Variants of a minibinder against a DUF2325 domain-containing protein

The target is a bacterial DUF2325 domain-containing protein: MSVVIIGGNDRMSTRYKEICKSFDVKAKVFIKYATDLDKKIGSPDFAVVFTDTVSHKMLNSLNARAEKLNFPVELCHSSSVSALKKVLCKYCGGNCEKCRLAQ

The starting minibinder is: SSEERQRIKDQIDQTQGLIIFVFQQMRVVRKNFRKDVERLRKSKDGGGAAAEYREKRAAFRMQMRSLRESLAYLQQKLRDLKAMLQ

A model of the two together, with the target as the first chain:
């Protein structure tokens, strides 16, 4: 299972990947816009948008890709570890015991 | 200060972009669900199709609820930010 993460705290990029790995989720993290972001997003199973730091360019790239490939997008209004874990529990088969143990 | 007002204006612009994005995602989520319903109505596995339909409908309802909650949050944030410029 794979996720693309758009936005977030730039000091948290490694932590986001580690948290996703603990749920057996491979993560791509894009804190800032990158050239050809729509292509770099690839074909994830879902996307997470951290709304506090995301740019218009990033949103446009994500929207174009999500519409084409029909993957769901989750908006998180907090870039915290807790907010990310909530989304991961939703998509990883609903095993909330792993979420608690991974804290 | 002039710097603080500019930060607020930047946040307004960002919040407006997020509101537009949420409306676009609502459109995508509705489109995806409609495609799933059409595919399942054409399925020859009637029992499996009915179970999957219920899962897809539940997921659709939850996604739309999440998007509506995000919209309400962002609209309130936009009002608060605009008030700070007064």
């Amino acid at each position: 299972m794979s996720v693309v993460i758009i936005g977030g705290n730039d000091r948290m990029s490694t932590r986001y990947k580690e948290i996703c790995k603990s749920f057996d989720v491979k993560a791509k993290v894009f804190i800032k816009y990158a050239t050809d972001l729509d292509k770099k997003i690839g074909s994830p199973d879902f996307a997470v948008v951290f709304t506090d730091t995301v740019s218009h360019k990033m949103l446009n790239s994500l929207n174009a890709r999500a519409e084409k490939l029909n993957f769901p997008v989750e908006l998180c209004h907090s870039s915290s570890v807790s907010a990310l874990k909530k989304v991961l529990c939703k998509y990883c088969g609903g095993n909330c015991e792993k979420c608690r143990l991974a804290q | 200060s002039s710097e603080e007002r500019q930060r607020i204006k930047d946040q307004i612009d960002q919040t407006q972009g997020l509101i537009i994005f949420v409306f676009q995602q609502m459109r995508v989520v509705r489109k995806n669900f409609r495609k799933d319903v059409e595919r399942l109505r054409k399925s020859k596995d009637g029992g499996g199709a009915a179970a999957e339909y219920r899962e897809k409908r539940a997921a659709f309802r939850m996604q739309m609820r999440s998007l509506r909650e995000s919209l309400a949050y962002l609209q309130q944030k936009l009002r608060d930010l605009k008030a700070m410029l007064q």

Every structure and outcome here reflects a computed prediction, not a laboratory measurement.

The starting design is the first template, the best design so far, on which edits are made and judged. The first variant is L18T/F21V, in binder helix 1, where L18 rests on target T51, V54 and L59, and F21 nestles among target V49, L59, L62, N63, V73 and L75. In silico, affinity declines sharply relative to the template. T18 reaches only target T51, and V21 only L59 and N63. The smaller side chains probably leave a largely hydrophobic surface poorly covered, though this variant cannot apportion the loss between them.

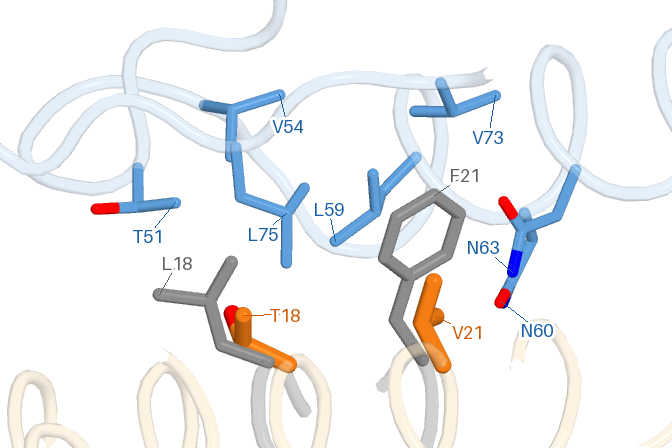
L18T/F21V near target T51, L59 and N63, with old side chains in gray, new ones in orange and target residues in blue. Each close-up shows one of several predicted models, with close polar atoms joined by dashes; the text counts only contacts that most of the models share.

In D13Y/L18A, the same leucine changes along with binder D13, which lies against target H56 and hydrogen bonds to it. Set against the template, the variant is about equal in predicted binding. Y13 keeps the contacts with H56, while A18 only grazes target T51 and L59. A large side chain at position 18 seems dispensable, at least alongside Y13, which casts suspicion on F21V in the previous variant. Ties leave the template unchanged.

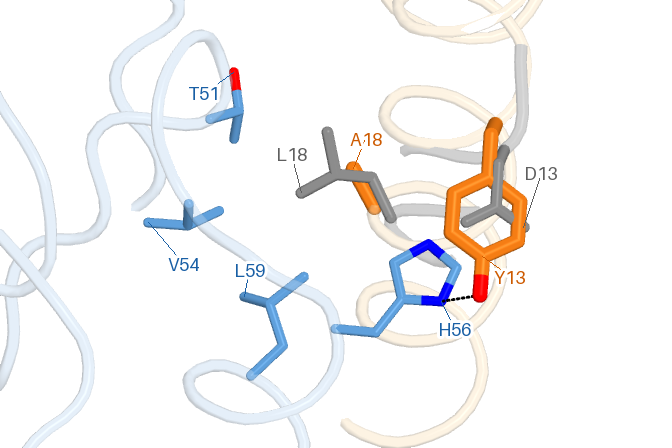
D13Y/L18A beside target T51, V54, H56 and L59.

Consider D13G, which removes the binder side chain lying against target H56. Predicted affinity is neither appreciably raised nor lowered. Glycine hardly meets H56, so the aspartate's hydrogen bonds probably add little. Polar groups at a surface often gain about as much from water as from a partner protein.

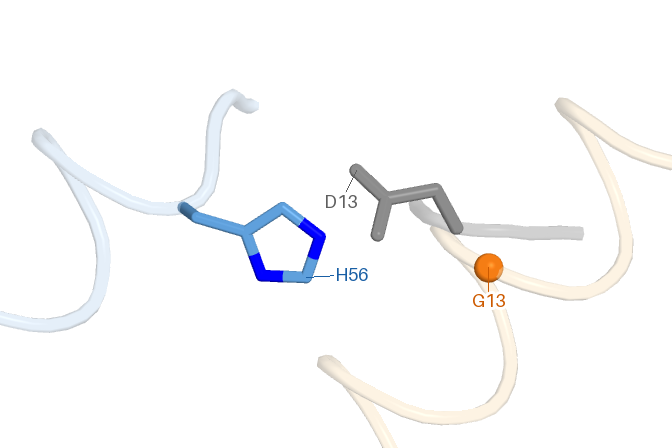
D13G next to target H56.

F21K puts a flexible, charged side chain in place of the ring that sits among target V49, L59, L62 and their neighbors. The computed verdict is greatly reduced binding. The variant cannot be placed reliably on the target, so there are no new contacts to read. A likely cause is the loss of the ring, together with the cost of stripping water from a charge on a nonpolar surface.

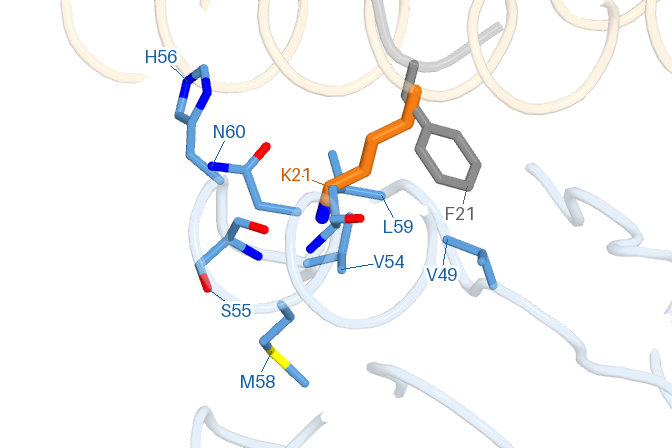
F21K laid onto the template's pose, near target V49, V54, H56 and L59.

Q14V replaces a helix 1 glutamine that hydrogen bonds to the backbone of target T51 and V54. Modelled affinity falls below the template's. V14 makes only glancing contact with target V54 and H56. Valine is short and its side chain cannot form hydrogen bonds, which plausibly costs the binder its hold on this stretch of backbone.

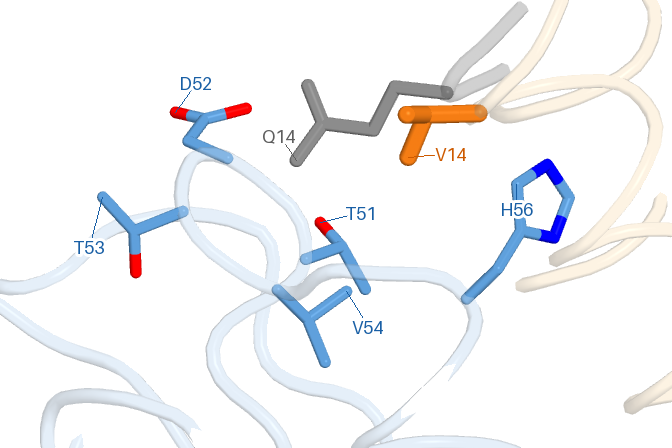
Q14V beside target T51, V54 and H56.

On binder helix 2, K77V removes a lysine that forms a salt bridge with target D52. Predicted binding proves about the same as the template's. V77 has no lasting contact with the target, and binder D13 also loses a hydrogen bond to target H56. The salt bridge appears to be worth little, as is common where water screens the charges.

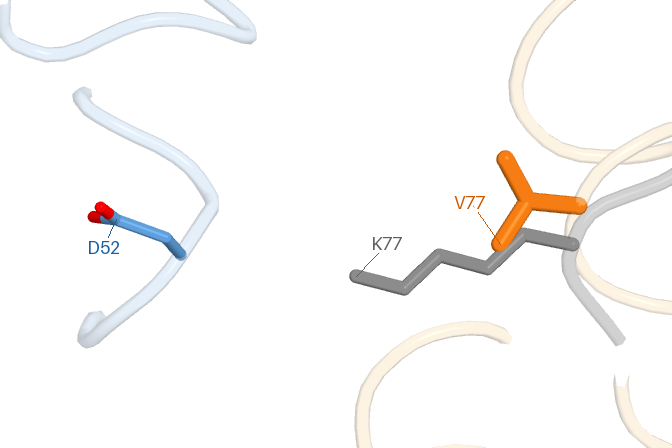
K77V and target D52.

Consider D13S, another replacement for the aspartate that hydrogen bonds to and leans on target H56. Expected affinity stays about level. S13 retains just a backbone hydrogen bond to H56. With tyrosine, glycine and serine all tolerated, this position seems to ask little of its side chain.

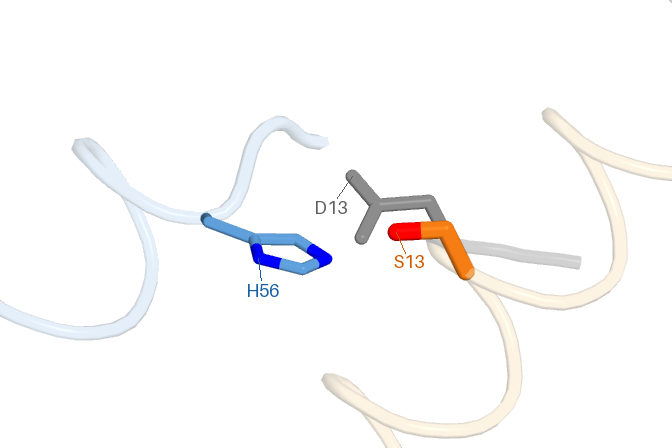
D13S next to target H56.

Q14H exchanges the glutamine bonded to the backbone of target T51 and V54 for a histidine. The predicted verdict is improved binding, and this variant becomes the template. H14 keeps the hydrogen bond to the T51 backbone and lays its ring against V54. Elsewhere, binder D13 loses a hydrogen bond to target H56, and binder L18 and F21 lose contact with target L59 and L62, respectively. Histidine may suit this loop because it combines a hydrogen bonding group, which the valine side chain lacks, with a flat packing surface more rigid than glutamine's.

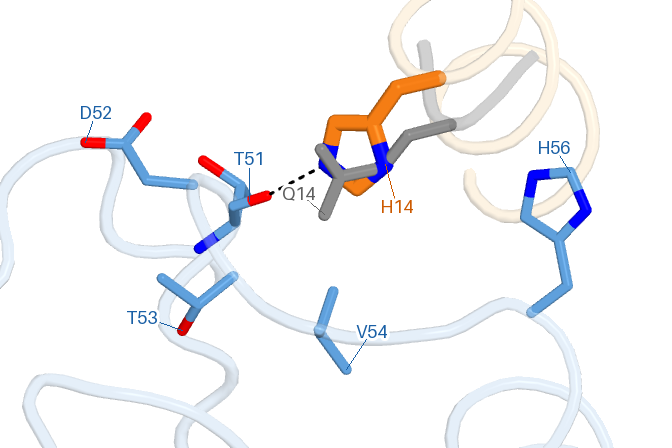
Q14H beside target T51, V54 and H56.

V22A trims a helix 1 valine that, in the new template, only brushes target L75. In silico, affinity is on par with the template, and the edit is set aside. A22 brushes L75 too, suggesting that this position is peripheral. Binder S66 gains a hydrogen bond to target K90, and binder K77 a salt bridge to target D52, without evident benefit.

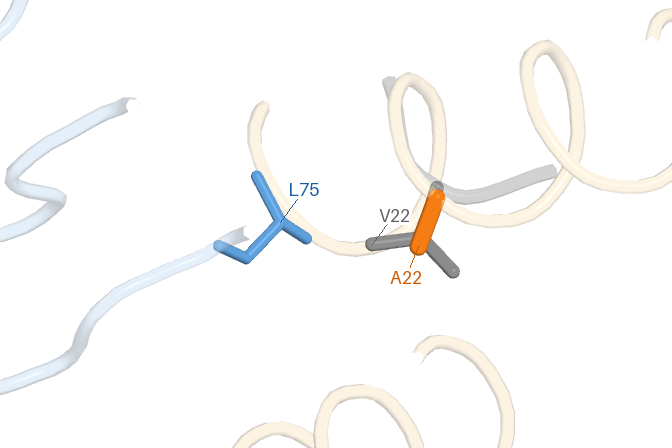
V22A and target L75.

Q25V/Y73S alters both helices. Binder Q25 hydrogen bonds to target N63 and touches target V73, while binder Y73 rests on target H77. Set against the template, the variant is far inferior in predicted binding. V25 still touches V73 but has no bond to N63, and S73 scarcely reaches H77. The missing hydrogen bond, the lost packing on the histidine, or both could be responsible.

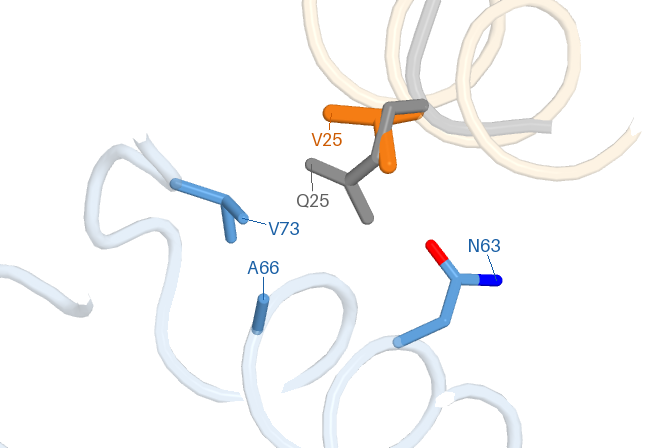
The Q25V edit among target N63, A66 and V73.

Consider G17D/F21L in helix 1. Binder G17 is only just in reach of target H56, and F21 in this template covers target L59, N63, V73 and L75. Computed affinity is lowered a great deal. D17 lies against H56 and hydrogen bonds to it, but L21 holds only N63, and contacts with target E67, N70 and P72 disappear farther along the interface. Poorer filling of the hydrophobic patch is a plausible cause, although the added charge at position 17 may also contribute.

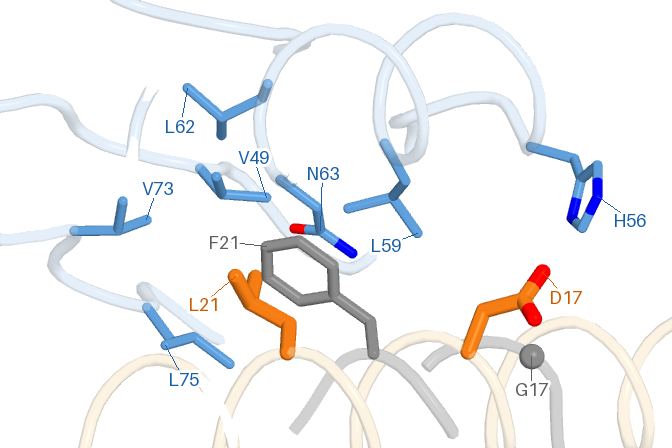
G17D/F21L near target H56, L59, N63, V73 and L75.

Y73F takes the hydroxyl off the binder tyrosine that rests on target H77. The modelled verdict is essentially unchanged binding, so the template keeps its tyrosine. F73 lies against H77 as well, which suggests that this contact does not need the hydroxyl.

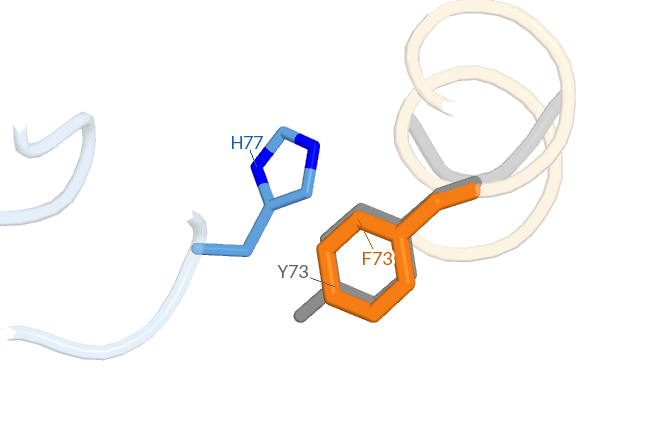
Y73F next to target H77.

V22A/N32Y pairs the trimming of the valine near target L75 with replacement of binder N32, which touches and hydrogen bonds to target N70. In silico, affinity improves over the template, and both edits are carried forward. A22 still only skims L75. Y32 lies across target E67 and N70 and hydrogen bonds to the backbone of E67 and K68. Binder L18 regains target L59 and binder F21 regains target V49 and L62, though a salt bridge to E67 and a hydrogen bond to H77 are lost. Since V22A alone is neutral on the same template, the gain probably comes from the tyrosine and its longer reach.

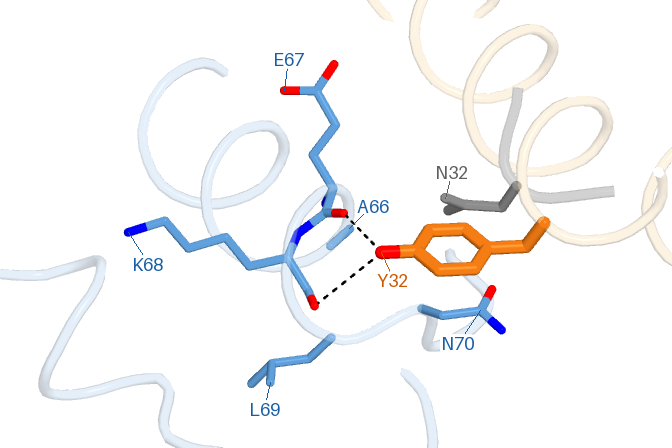
The N32Y edit beside target E67, K68 and N70.

F21M/Y32Q replaces two binder rings, the one in the patch around target L59 and the one spanning target E67 and N70. Against the new template, predicted binding is far inferior. M21 keeps much of the patch but misses target V49 and L75, while Q32 touches only N70 and makes none of the tyrosine's backbone hydrogen bonds. Binder Q25 also shifts its hydrogen bond from target N63 to the V73 backbone. Flexible methionine may be a poor substitute for a flat ring, but the two edits cannot be separated here.

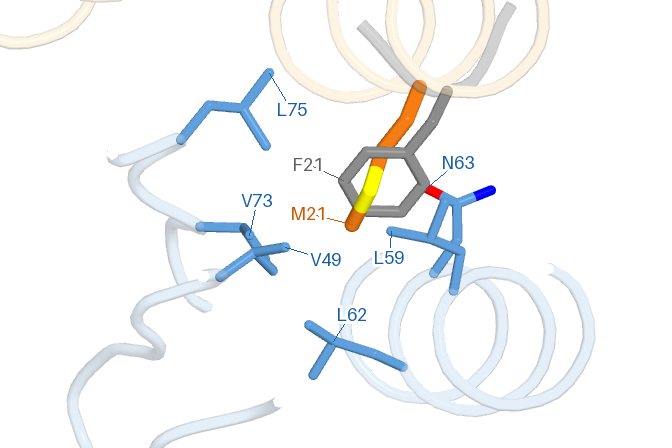
The F21M edit among target V49, L59, L62, N63, V73 and L75.

Consider F21L alone, at the position that spans target V49, L59, L62, N63, V73 and L75. Predicted affinity is greatly lowered. L21 contacts only L59, and binder H14, Q24 and Y32 each give up some contact, even as binder S70 gains hydrogen bonds to target L75 and H77. This variant isolates position 21. Hydrophobicity alone appears insufficient, and the patch probably needs the breadth and shape of the phenyl ring.

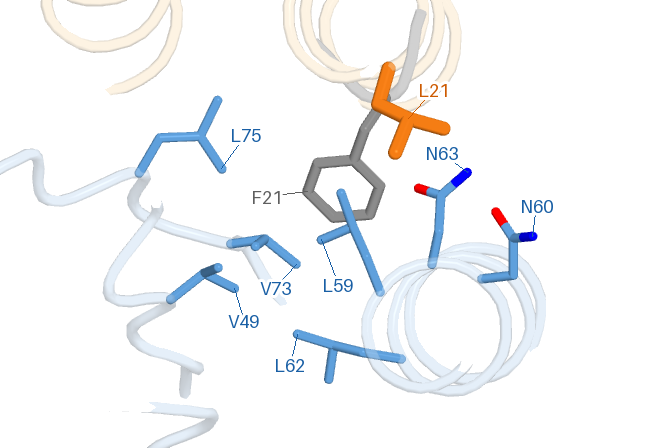
F21L among target V49, L59, L62, N63, V73 and L75.

F21H/Y73I changes that same phenylalanine and the binder tyrosine lying on target H77. Computed affinity declines relative to the template. H21 touches target L59, N63 and L75 and hydrogen bonds to N63, but misses V49, L62 and V73. I73 stays against H77. The decline is milder than in the other variants that replace F21, perhaps because histidine keeps a flat ring, albeit a smaller and more polar one. The share due to Y73I is unknown.

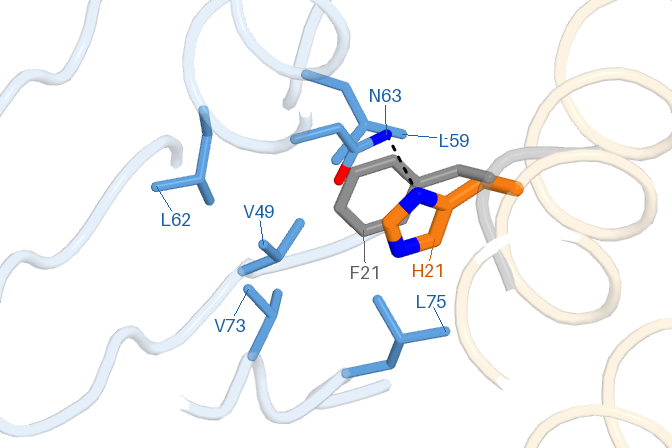
The F21H edit near target L59, N63 and L75.

F21L/S66F combines leucine at the hydrophobic patch with replacement of a helix 2 serine that hydrogen bonds to target E74 and K90. Set against the template, it is predicted to bind far more weakly. No dependable arrangement of the complex emerges. F21L alone causes a large loss, so the result says little about phenylalanine at position 66.

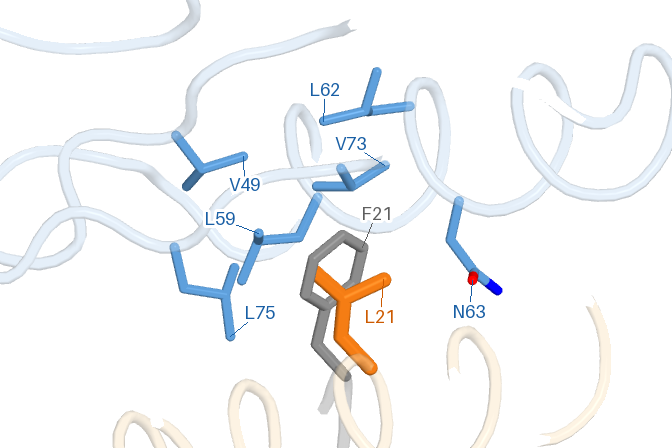
The F21L edit of F21L/S66F, with target V49, L59, L62, N63, V73 and L75.

Y32K/K77T replaces the binder tyrosine bonded to the backbone of target E67 and K68, along with a lysine that now only grazes target D52. The computed verdict is improved binding, and both edits are kept. K32 rests on target N70 without the tyrosine's hydrogen bonds, and T77 has no stable target contact. Nearby, binder V28 settles against target A66 and N70, and binder K31 hydrogen bonds to the E67 backbone. This end of helix 1 may fit more closely, but the contacts do not clearly explain the gain, and neither edit is tested alone.

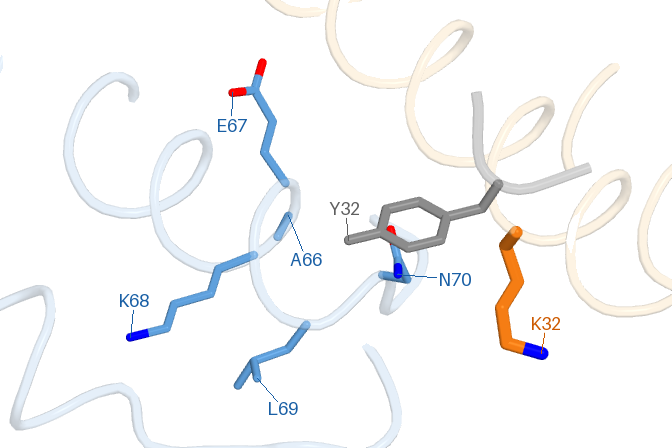
The Y32K edit beside target A66, E67, K68 and N70.

That variant is the best overall. It differs from the start by Q14H/V22A/N32K/K77T and is predicted to bind far better, with a confidently modelled interface. Its sequence is: SSEERQRIKDQIDHTQGLIIFAFQQMRVVRKKFRKDVERLRKSKDGGGAAAEYREKRAAFRMQMRSLRESLAYLQQTLRDLKAMLQ

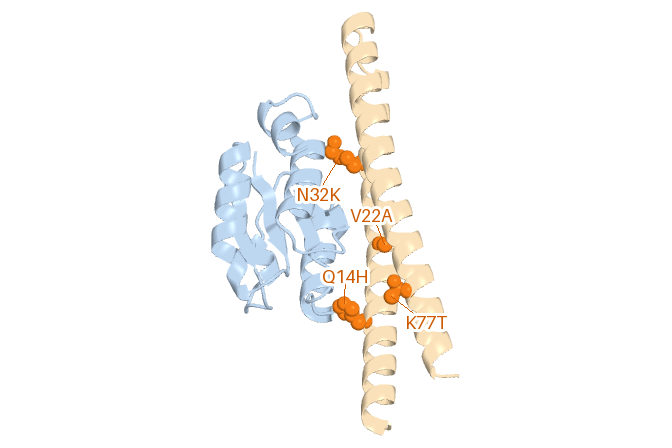
The whole final complex, with the target in pale blue, the binder in pale orange and side chains that differ from the start as orange spheres.

Above all, the predictions favor phenylalanine at binder position 21, covering target V49, L59, L62, N63, V73 and L75. Every variant with an aliphatic, polar or charged residue there fares worse. At position 14 they favor a side chain that can hydrogen bond to the target T51 backbone and lie against V54, with histidine ahead of glutamine and valine behind both. They also favor keeping Q25 bonded to target N63 and a ring at binder position 73 against target H77, since shrinking both together is costly.

Near target A66, E67 and N70, the preferred design uses binder V28, K31 and K32, although the advantage of lysine over tyrosine at position 32 is seen only together with K77T. Binder positions 13, 22 and 77 tolerate smaller side chains, as does 18 in the presence of Y13. Hydrogen bonds from position 13 to target H56 and the salt bridge to target D52 add little predicted affinity, so the predictions favor securing the hydrophobic patch and the backbone around target T51 first.